The target is a putative pterin-4-alpha-carbinolamine dehydratase from Phycisphaerales; the sequence shown may be one domain of it.

Target sequence: MSTTPIKLADAQVSARLEEHPEWSRENHALTRTFVFVDFDQAFVFMSKVAEIAKQMNHHPDWQNRYNKLTINLTTHDVDGISELDFEMMQKIDALLDC

Starting binder sequence: GEMTFLEFYAEAYEFARAEIEEDGADAEDYILQGWNYPYAPDDDRPAYEPSPEAAEEFLEDRIDADEYELLFFMVEEDENGYTMASAFFRRR

The predicted pose of the binder on its target:
């Protein structure tokens, strides 16, 4: 099982992103802004994402201000987007379905 | 430690919550930022050590440092050797 990420080509990223319209590509990252009813709900969500990051040993860039959370997923090892970013994106989105 | 950023976020939130409940602070005055430090632009050397000053420099388009003060700053190294930084700000 490979532990070394591989940078995805721009066309691969664009094709994969078609299946996830809530996310976009900005500056070599997959990006989404989440809006919650208040600060408490934003923080609960961040705690769940932090647990995913710990389990994957893959860390997002993010900013929280009150009820808004912007998450940027990128793989610094390859200076771009890898399967790790899409895996984390899918795990983050799964938090919303439950 | 291995789980320090999660503990950092939890402790920063509890600090803000105490100020909101005890001092009447506004939750909108607090910003939590987490990021991996990349290599400097046009520099293929390993990432340099982050600092509060480096954090403010990276955030110049996102946070007005004249309006926000840094309350807590933490750095840790992941298993791949990248530096991860977390910063917690409050409106001055």
């Amino acid at each position: 099982m490979s532990t070394t990420p591989i940078k995805l080509a721009d066309a691969q990223v664009s094709a994969r992103l078609e299946e996830h319209p809530e996310w976009s590509r900005e500056n070599h990252a997959l990006t989404r802004t989440f809006v919650f009813v208040d600060f408490d709900q934003a923080f609960v969500f961040m705690s769940k994402v932090a647990e995913i990051a710990k389990q994957m040993n893959h860390h997002p860039d993010w900013q929280n201000r009150y009820n808004k959370l912007t998450i940027n997923l990128t793989t610094h090892d390859v200076d771009g987007i890898s399967e790790l970013d899409f895996e984390m994106m899918q795990k983050i989105d799964a938090l919303l379905d439950c | 430690g291995e789980m320090t950023f999660l503990e950092f976020y939890a402790e920063a939130y509890e600090f803000a919550r105490a100020e909101i409940e005890e001092d009447g602070a506004d939750a909108e005055d607090y910003i939590l930022q987490g990021w991996n430090y990349p290599y400097a632009p046009d520099d293929d050397r390993p990432a340099y050590e982050p600092s509060p000053e480096a954090a403010e420099e990276f955030l110049e388009d996102r946070i007005d440092a004249d309006e926000y003060e840094l309350l807590f700053f933490m750095v840790e190294e992941d298993e791949n050797g990248y530096t991860m930084a977390s910063a917690f700000f409050r409106r001055r």

Every structure and every binding effect described here is a computed estimate, and only experiments could confirm it.

### Variant 1: Phe5Met

The starting design is the first parent. Its Phe5 sits on helix 1, against the target's Ala50 and His59. The mutation replaces the aromatic ring with a flexible, greasy chain.

In summary, Phe5Met is predicted to be a neutral change for binding, so the parent stays. Met5 keeps Ala50 but loses His59, while the binder's Asp78 moves against that histidine. Methionine is still hydrophobic, which probably suits Ala50 well enough to offset the lost ring.

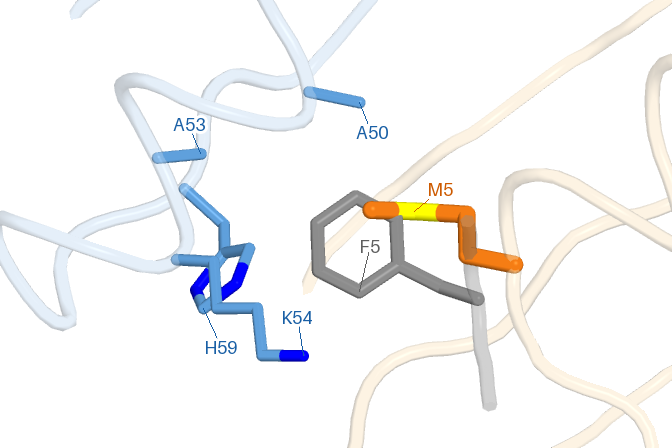
Close-up of Phe5Met with the target's Ala50, Ala53, Lys54 and His59; the old side chain is gray, the new one orange and the target's residues blue. These views use one predicted model apiece and draw its polar contacts as dashes; the discussion ignores those that don't recur across predictions.

### Variant 2: Phe5Tyr with Asp29Leu

This variant returns to Phe5, adding a hydroxyl to the ring that meets the target's Ala50 and His59. It also changes Asp29, a loop residue with no lasting target contact, to leucine.

The predicted binding outlook for the pair is strongly negative, and the parent stays. The binder settles differently: Tyr5 now meets Ala50 and Trp62, and Leu29 only grazes Asn64, Arg65 and Tyr66. Binder residues Ala27 and Glu28 both lose the target's Tyr66. A greasy leucine may be a poor match for polar Asn64 and charged Arg65, but the two mutations cannot be separated here.

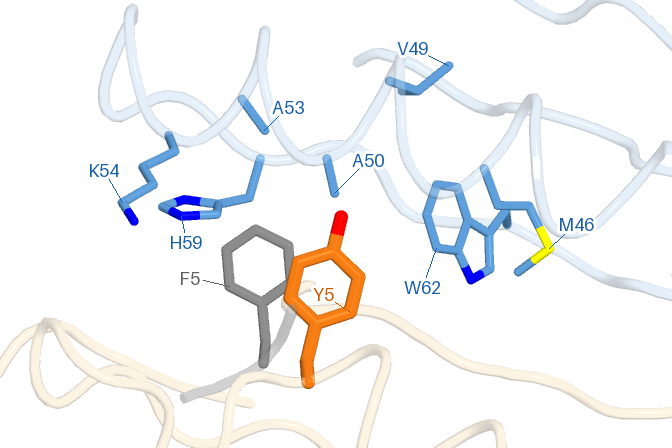
Close-up of Phe5Tyr with the target's Met46, Val49, Ala50, Ala53, Lys54, His59 and Trp62.

### Variant 3: Glu28Val with Ile31Phe

Glu28 lies in a loop, against the target's Tyr66. Ile31, on strand 1, rests on the target's Gln63 and Arg65. The first mutation trades a charged side chain for a small greasy one; the second enlarges a hydrophobic one.

Judged against the parent, the predicted effect of this pair on binding is a large reduction, so the parent stays. The model gives no reliable placement for either new residue, so contacts cannot explain the loss. Phenylalanine's extra bulk on the strand is one possible cause, but the pair leaves the blame unassigned.

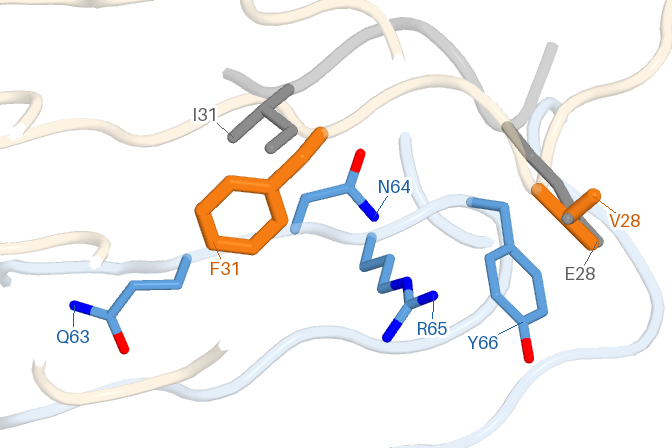
Close-up of Ile31Phe and Glu28Val with the target's Gln63, Asn64, Arg65 and Tyr66.

### Variant 4: Ala27Pro with Tyr82Phe

Ala27, in a loop, touches the target's Tyr66. Tyr82, on strand 3, both lies against the target's Asp77 and hydrogen-bonds to it. One mutation introduces a rigid proline; the other removes a hydroxyl.

Affinity is predicted to be retained from the parent, which stays in place. Pro27 still meets Tyr66, and Phe82 still lies against Asp77 without the hydrogen bond. That bond probably contributes little, although a small loss could be hidden by the accompanying proline.

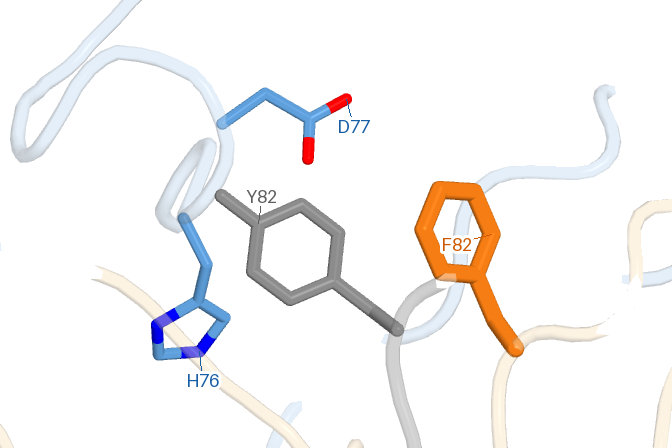
Close-up of Tyr82Phe with the target's His76 and Asp77.

### Variant 5: Tyr9Gln with Tyr30Ile

Tyr9, on helix 1, sits against the target's Phe43 and Trp62 and hydrogen-bonds to that tryptophan. Tyr30, on strand 1, only skims Asn64, Arg65 and Tyr66 of the target. Both mutations remove an aromatic ring.

In summary, this pair is predicted to be a severe setback for binding, and the parent stays. Neither replacement can be placed with confidence, so there are no new contacts to read. Glutamine has no ring to offer Phe43 and Trp62, which may matter, but the pair does not show which change does the harm.

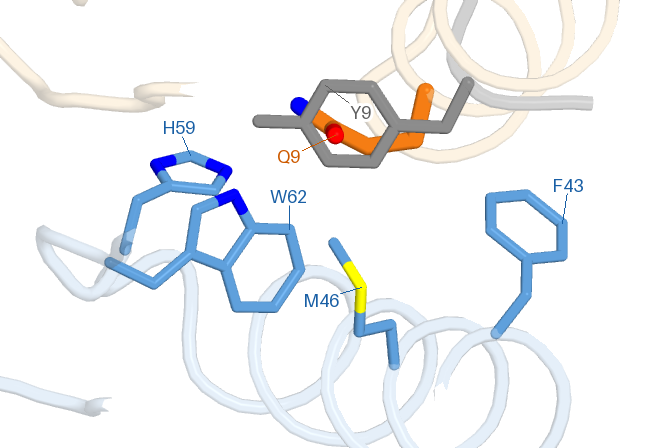
Close-up of Tyr9Gln with the target's Phe43, Met46, His59 and Trp62.

### Variant 6: Leu32Ile with Asn80Trp

Leu32, on strand 1, pairs backbone to backbone with the target's Asn64. Asn80 is a loop residue without a lasting target contact. The first mutation reshapes a greasy side chain; the second installs a large aromatic one.

The predicted binding outlook is negative, and the parent stays. Ile32 keeps the backbone pairing, and Trp80 reaches the target's Asn57. The binder's Phe5 and Asn36 even gain contacts, with Trp62 and His59 respectively. The contacts therefore do not explain the loss, which belongs to the pair as a whole.

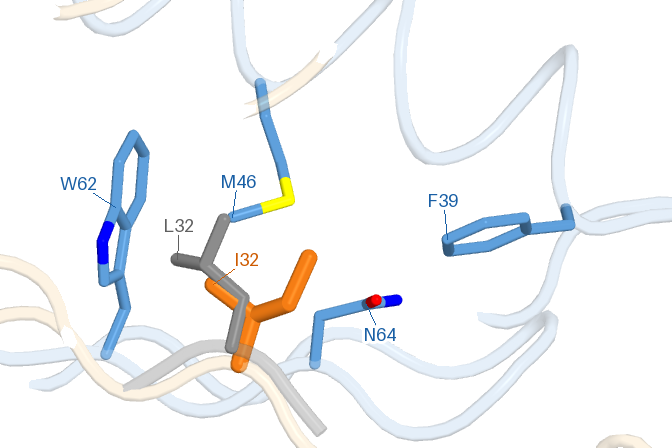
Close-up of Leu32Ile with the target's Phe39, Met46, Trp62 and Asn64.

### Variant 7: Phe5Tyr with Tyr13Gln

Both residues lie on helix 1. Phe5 covers the target's Ala50 and His59. Tyr13 rests on the target's Phe39 and Phe43 and hydrogen-bonds to Asp40. Here position 5 gains a hydroxyl, while position 13 loses its ring.

Judged against the parent, the predicted effect on binding is an improvement, and this double mutant becomes the new parent. Tyr5 now meets Ala53 as well as Ala50 and His59, while Gln13 keeps only Phe43. Nearby, the binder's Leu6, Tyr9 and Ala12 gain contacts with Glu51, Ala50 and Phe43 in turn. Closer helix packing may explain the gain, but the credit cannot be divided between the two mutations.

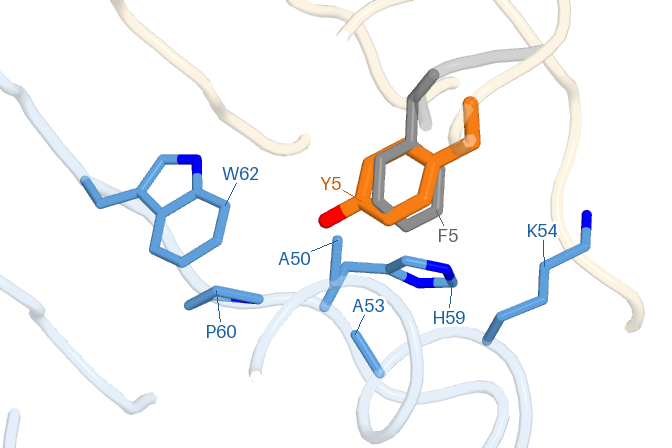
Close-up of Phe5Tyr with the target's Ala50, Ala53, Lys54, His59, Pro60 and Trp62.

### Variant 8: Glu76Gln

Glu76, on strand 2, forms a salt bridge with the target's Lys54. The mutation keeps nearly the same size and shape but removes the negative charge.

Affinity is predicted to be diminished versus the parent, which stays. Gln76 makes no lasting contact with the target. On helix 1, Tyr5 gains a hydrogen bond to His59, but Leu6 loses Glu51 and Ala12 loses Phe43. The likely reason is charge: a neutral glutamine cannot form a salt bridge with lysine.

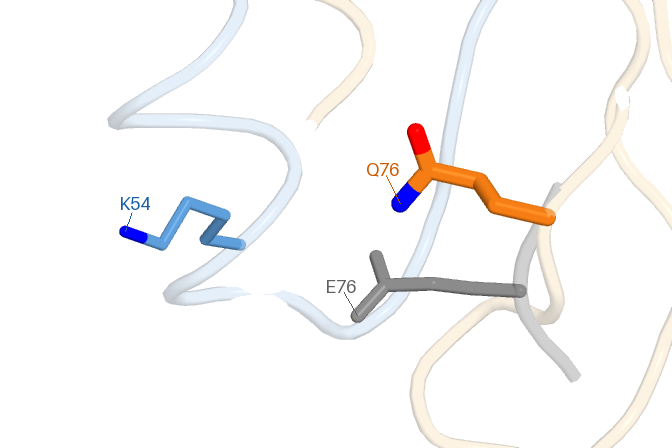
Close-up of Glu76Gln with the target's Lys54.

### Variant 9: Arg17Thr with Leu32Phe

Arg17, on helix 1, forms a salt bridge with the target's Asp40. In this parent, Leu32 meets the target's Phe43 and Met46 while its backbone pairs with Asn64. One mutation shortens a charged side chain; the other enlarges a greasy one.

In summary, the pair is predicted to be a neutral change, and the parent stays. Thr17 hydrogen-bonds to Asp40. Phe32 keeps the backbone pairing and spreads over Met46, Trp62, Gln63 and Asn64, though it loses Phe43. The ring's wider contact may balance the lost salt bridge, or neither change may matter much.

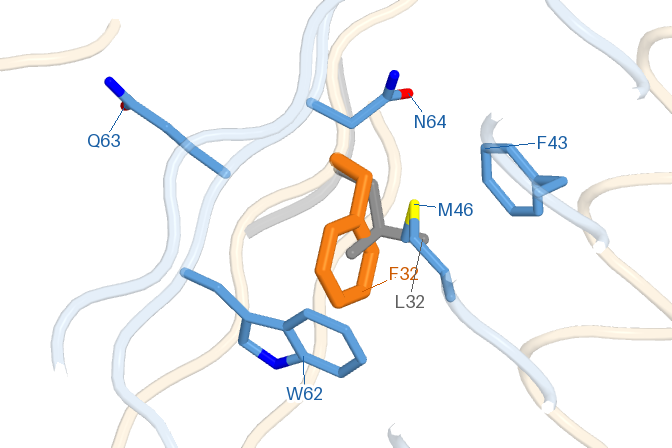
Close-up of Leu32Phe with the target's Phe43, Met46, Trp62, Gln63 and Asn64.

### Variant 10: Tyr9Gln

Glutamine returns to position 9, this time alone. In the current parent, Tyr9 lies against the target's Met46, Ala50 and Trp62 and hydrogen-bonds to Trp62.

The predicted binding outlook is strongly negative, and the parent stays. Gln9 reaches Phe43 and Met46 but loses both Ala50 and Trp62. The binder's Gln33 gains hydrogen bonds to Trp62's backbone and to Gln63, yet these do not rescue the design. Losing the aromatic ring beside Trp62 is the likely cause, and here no second mutation clouds the result.

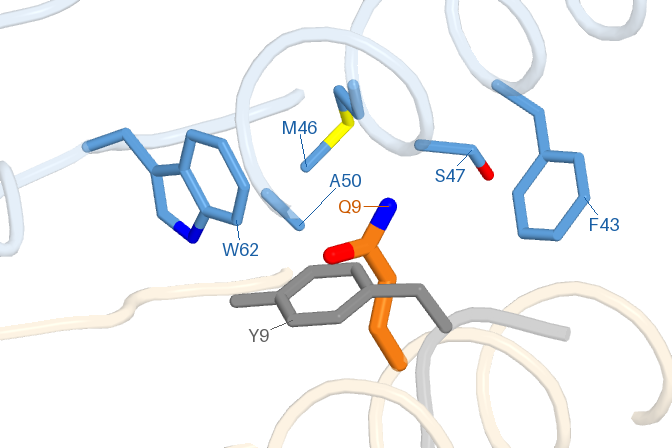
Close-up of Tyr9Gln with the target's Phe43, Met46, Ser47, Ala50 and Trp62.

### Variant 11: Leu6Tyr

Leu6, on helix 1, nestles against the target's Ala50 and Glu51. The mutation puts a larger, partly polar aromatic side chain in its place.

Judged against the parent, the predicted effect of Leu6Tyr on binding is a large reduction, so the parent stays. Tyr6 keeps both neighbors and adds a side-chain hydrogen bond to Glu51's backbone. Elsewhere, however, the binder's Tyr9 loses Ala50, Ala12 loses Phe43 and Ala27 loses Phe39. The added bulk probably disturbs the surrounding fit, at a cost one hydrogen bond does not repay.

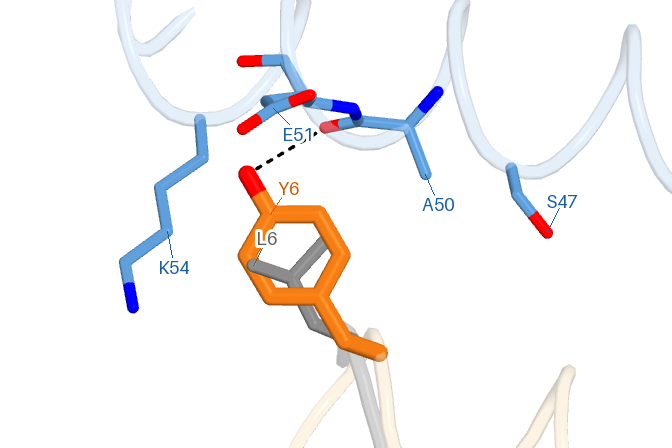
Close-up of Leu6Tyr with the target's Ser47, Ala50, Glu51 and Lys54.

### Variant 12: Gln33Phe

Gln33, on strand 1, lies against the target's Gln63. The mutation swaps its polar side chain for a hydrophobic ring.

Affinity is predicted to be improved over the parent, so Gln33Phe is carried forward and the new parent holds Tyr5, Gln13 and Phe33. Phe33 touches the same Gln63, and the binder's Ile31 loses its contact there. The contact list hardly explains the gain; a greasier surface at this spot may simply be more favorable to bury.

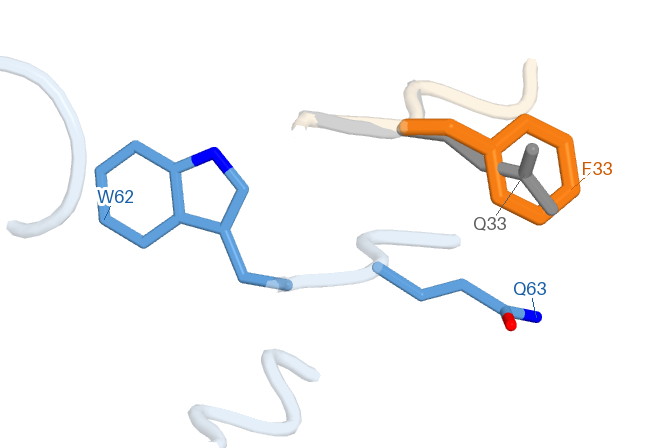
Close-up of Gln33Phe with the target's Trp62 and Gln63.

### Variant 13: Tyr5Phe

This mutation removes only the hydroxyl at position 5. In the parent, Tyr5 lies against the target's Ala50, Ala53 and His59.

In summary, Tyr5Phe is predicted to be a setback for binding, and the parent stays. Phe5 keeps Ala50, loses Ala53 and His59, and turns up against Trp62. Other helix 1 contacts reshuffle, with some gained and some lost. The more polar tyrosine probably suits the area around His59 better, and in this parent the effect belongs to position 5 alone.

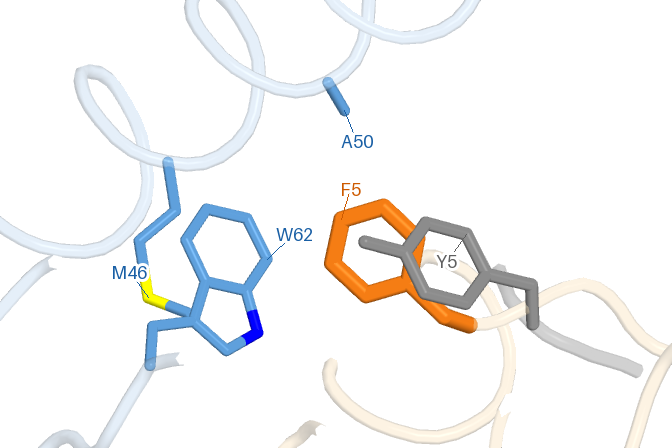
Close-up of Tyr5Phe, with the old binder laid onto the new pose, and the target's Met46, Ala50 and Trp62.

### Variant 14: Arg17Glu

Arg17 forms a salt bridge with the target's Asp40. The mutation reverses its charge, setting glutamate near aspartate.

The predicted binding outlook is neutral, and the parent stays. Glu17 sits close to Asp40 with a like charge, which would ordinarily be unfavorable. The lack of a penalty suggests that charge counts for little here, perhaps because water screens it.

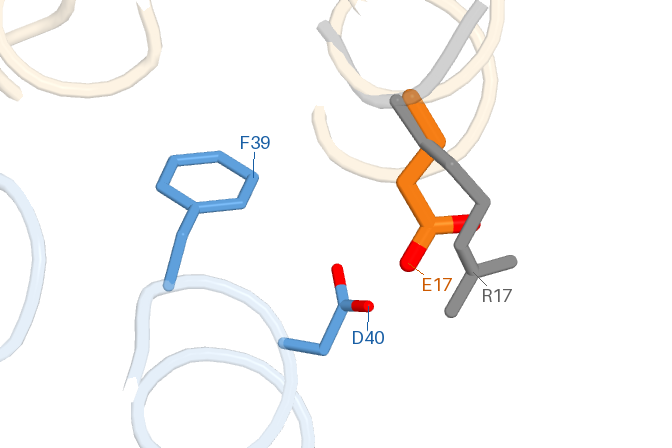
Close-up of Arg17Glu with the target's Phe39 and Asp40.

### Variant 15: Tyr30Phe with Glu79Lys

Tyr30, on strand 1, lightly brushes the target's Asn64, Arg65 and Tyr66. Glu79, in a loop, rests against the target's Asn57. One mutation drops a hydroxyl; the other reverses a charge.

Judged against the parent, the predicted effect of the pair on binding is neutral, and the parent stays. Phe30 brushes the same residues. Lys79 still rests on Asn57 and adds a hydrogen bond to it from its own backbone. Asn57 carries no charge, which may be why either sign is tolerated opposite it.

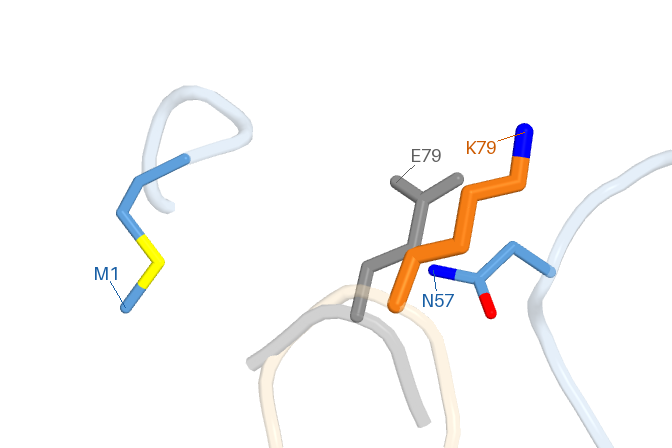
Close-up of Glu79Lys with the target's Met1 and Asn57.

### Variant 16: Glu28Met

Loop residue Glu28 lies against the target's Tyr66, and its backbone hydrogen-bonds to Arg65. The mutation replaces the charged side chain with a greasy one of similar length.

Affinity is predicted to be retained from the parent, which stays. Met28 still covers Tyr66, though the backbone hydrogen bond is no longer seen. Methionine's hydrophobic contact with the aromatic ring may make up for that loss.

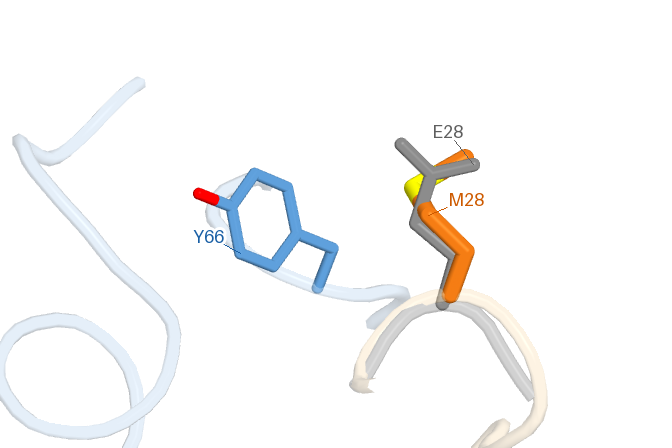
Close-up of Glu28Met with the target's Tyr66.

### Variant 17: Tyr5Leu with Asn36Arg

Tyr5 covers the target's Ala50, Ala53 and His59. Asn36, on strand 1, uses its side chain to hydrogen-bond to His59's backbone and to Asp61; its backbone also bonds to Asp61, and it lies against His76. The mutations remove a ring and introduce a long positive charge.

In summary, the pair is predicted to be a severe setback for binding, and the parent stays. Leu5 makes no lasting target contact. Arg36 keeps the backbone bond to Asp61 and gains a salt bridge with Asp77, but loses the other contacts. One new salt bridge probably cannot replace so much, though the share of each mutation is unknown.

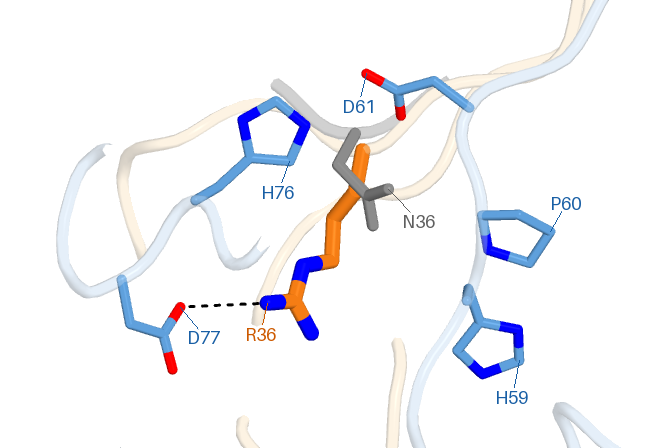
Close-up of Asn36Arg with the target's His59, Pro60, Asp61, His76 and Asp77.

### Variant 18: Arg91Lys

Arg91, on strand 3, sits near the target's Arg65, positive beside positive. The mutation keeps the charge but changes the side chain that carries it.

The predicted binding outlook is neutral, and the parent stays. Lys91 has no lasting target contact, while the binder's Tyr82 gains one with His76. Exchanging one positive residue for another at a marginal contact probably changes little.

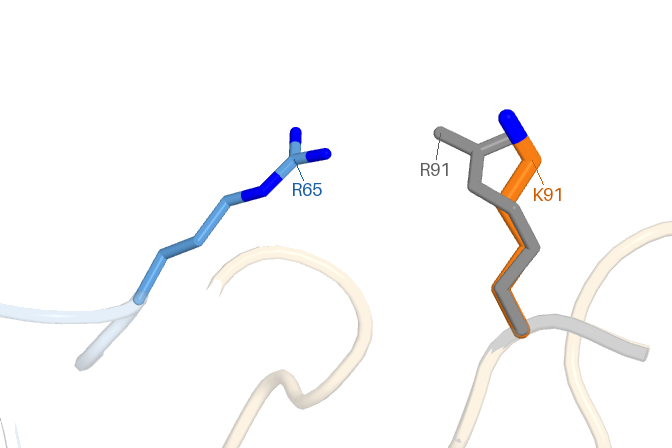
Close-up of Arg91Lys with the target's Arg65.

### The final design

The best design overall is the parent set by Gln33Phe. It differs from the start by Phe5Tyr, Tyr13Gln and Gln33Phe, and is predicted to bind far better.

Final binder sequence: GEMTYLEFYAEAQEFARAEIEEDGADAEDYILFGWNYPYAPDDDRPAYEPSPEAAEEFLEDRIDADEYELLFFMVEEDENGYTMASAFFRRR

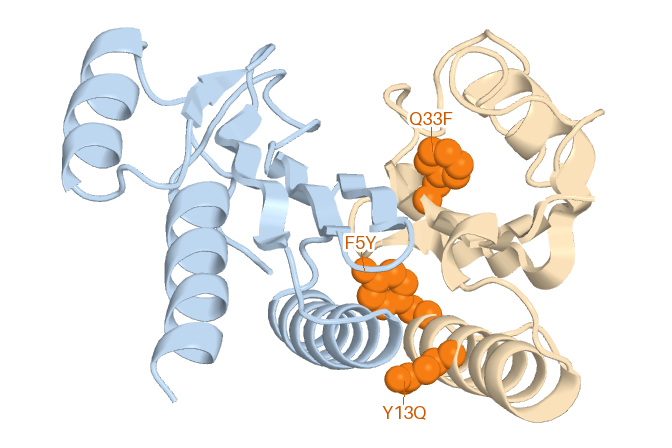
The whole final complex, with the target pale blue, the binder pale orange, and the side chains that differ from the start shown as orange spheres.

### What this target wants from a binder

The predictions favor a well-fitted helix 1 above all. Position 9 wants tyrosine, beside the target's Met46, Ala50 and Trp62; glutamine there is heavily penalized even alone. Position 6 wants a compact, greasy leucine against Ala50 and Glu51, not a bulkier tyrosine. Position 5 favors tyrosine over phenylalanine in the final setting, although methionine matched phenylalanine in the starting one. Gln13 arrived together with Tyr5, so its own value is unsettled.

On strand 1, phenylalanine is favored over glutamine at position 33, against Gln63. Asn36 is worth keeping for its hydrogen bonds to His59 and Asp61, though its replacement was tested only alongside Tyr5Leu. On strand 2, a negative charge at position 76 is favored opposite Lys54, although the final model does not show that salt bridge.

The edge is more forgiving. Position 17 tolerates even a reversed charge, position 28 accepts methionine, and position 91 accepts lysine. Changes at 27 and 82, and at 30 and 79, were neutral as pairs.

What to avoid, then, is losing the ring at position 9 or crowding position 6. Asp29Leu, Ile31Phe and Asn80Trp also deserve caution, but each was tested only in a losing pair, so none is individually to blame.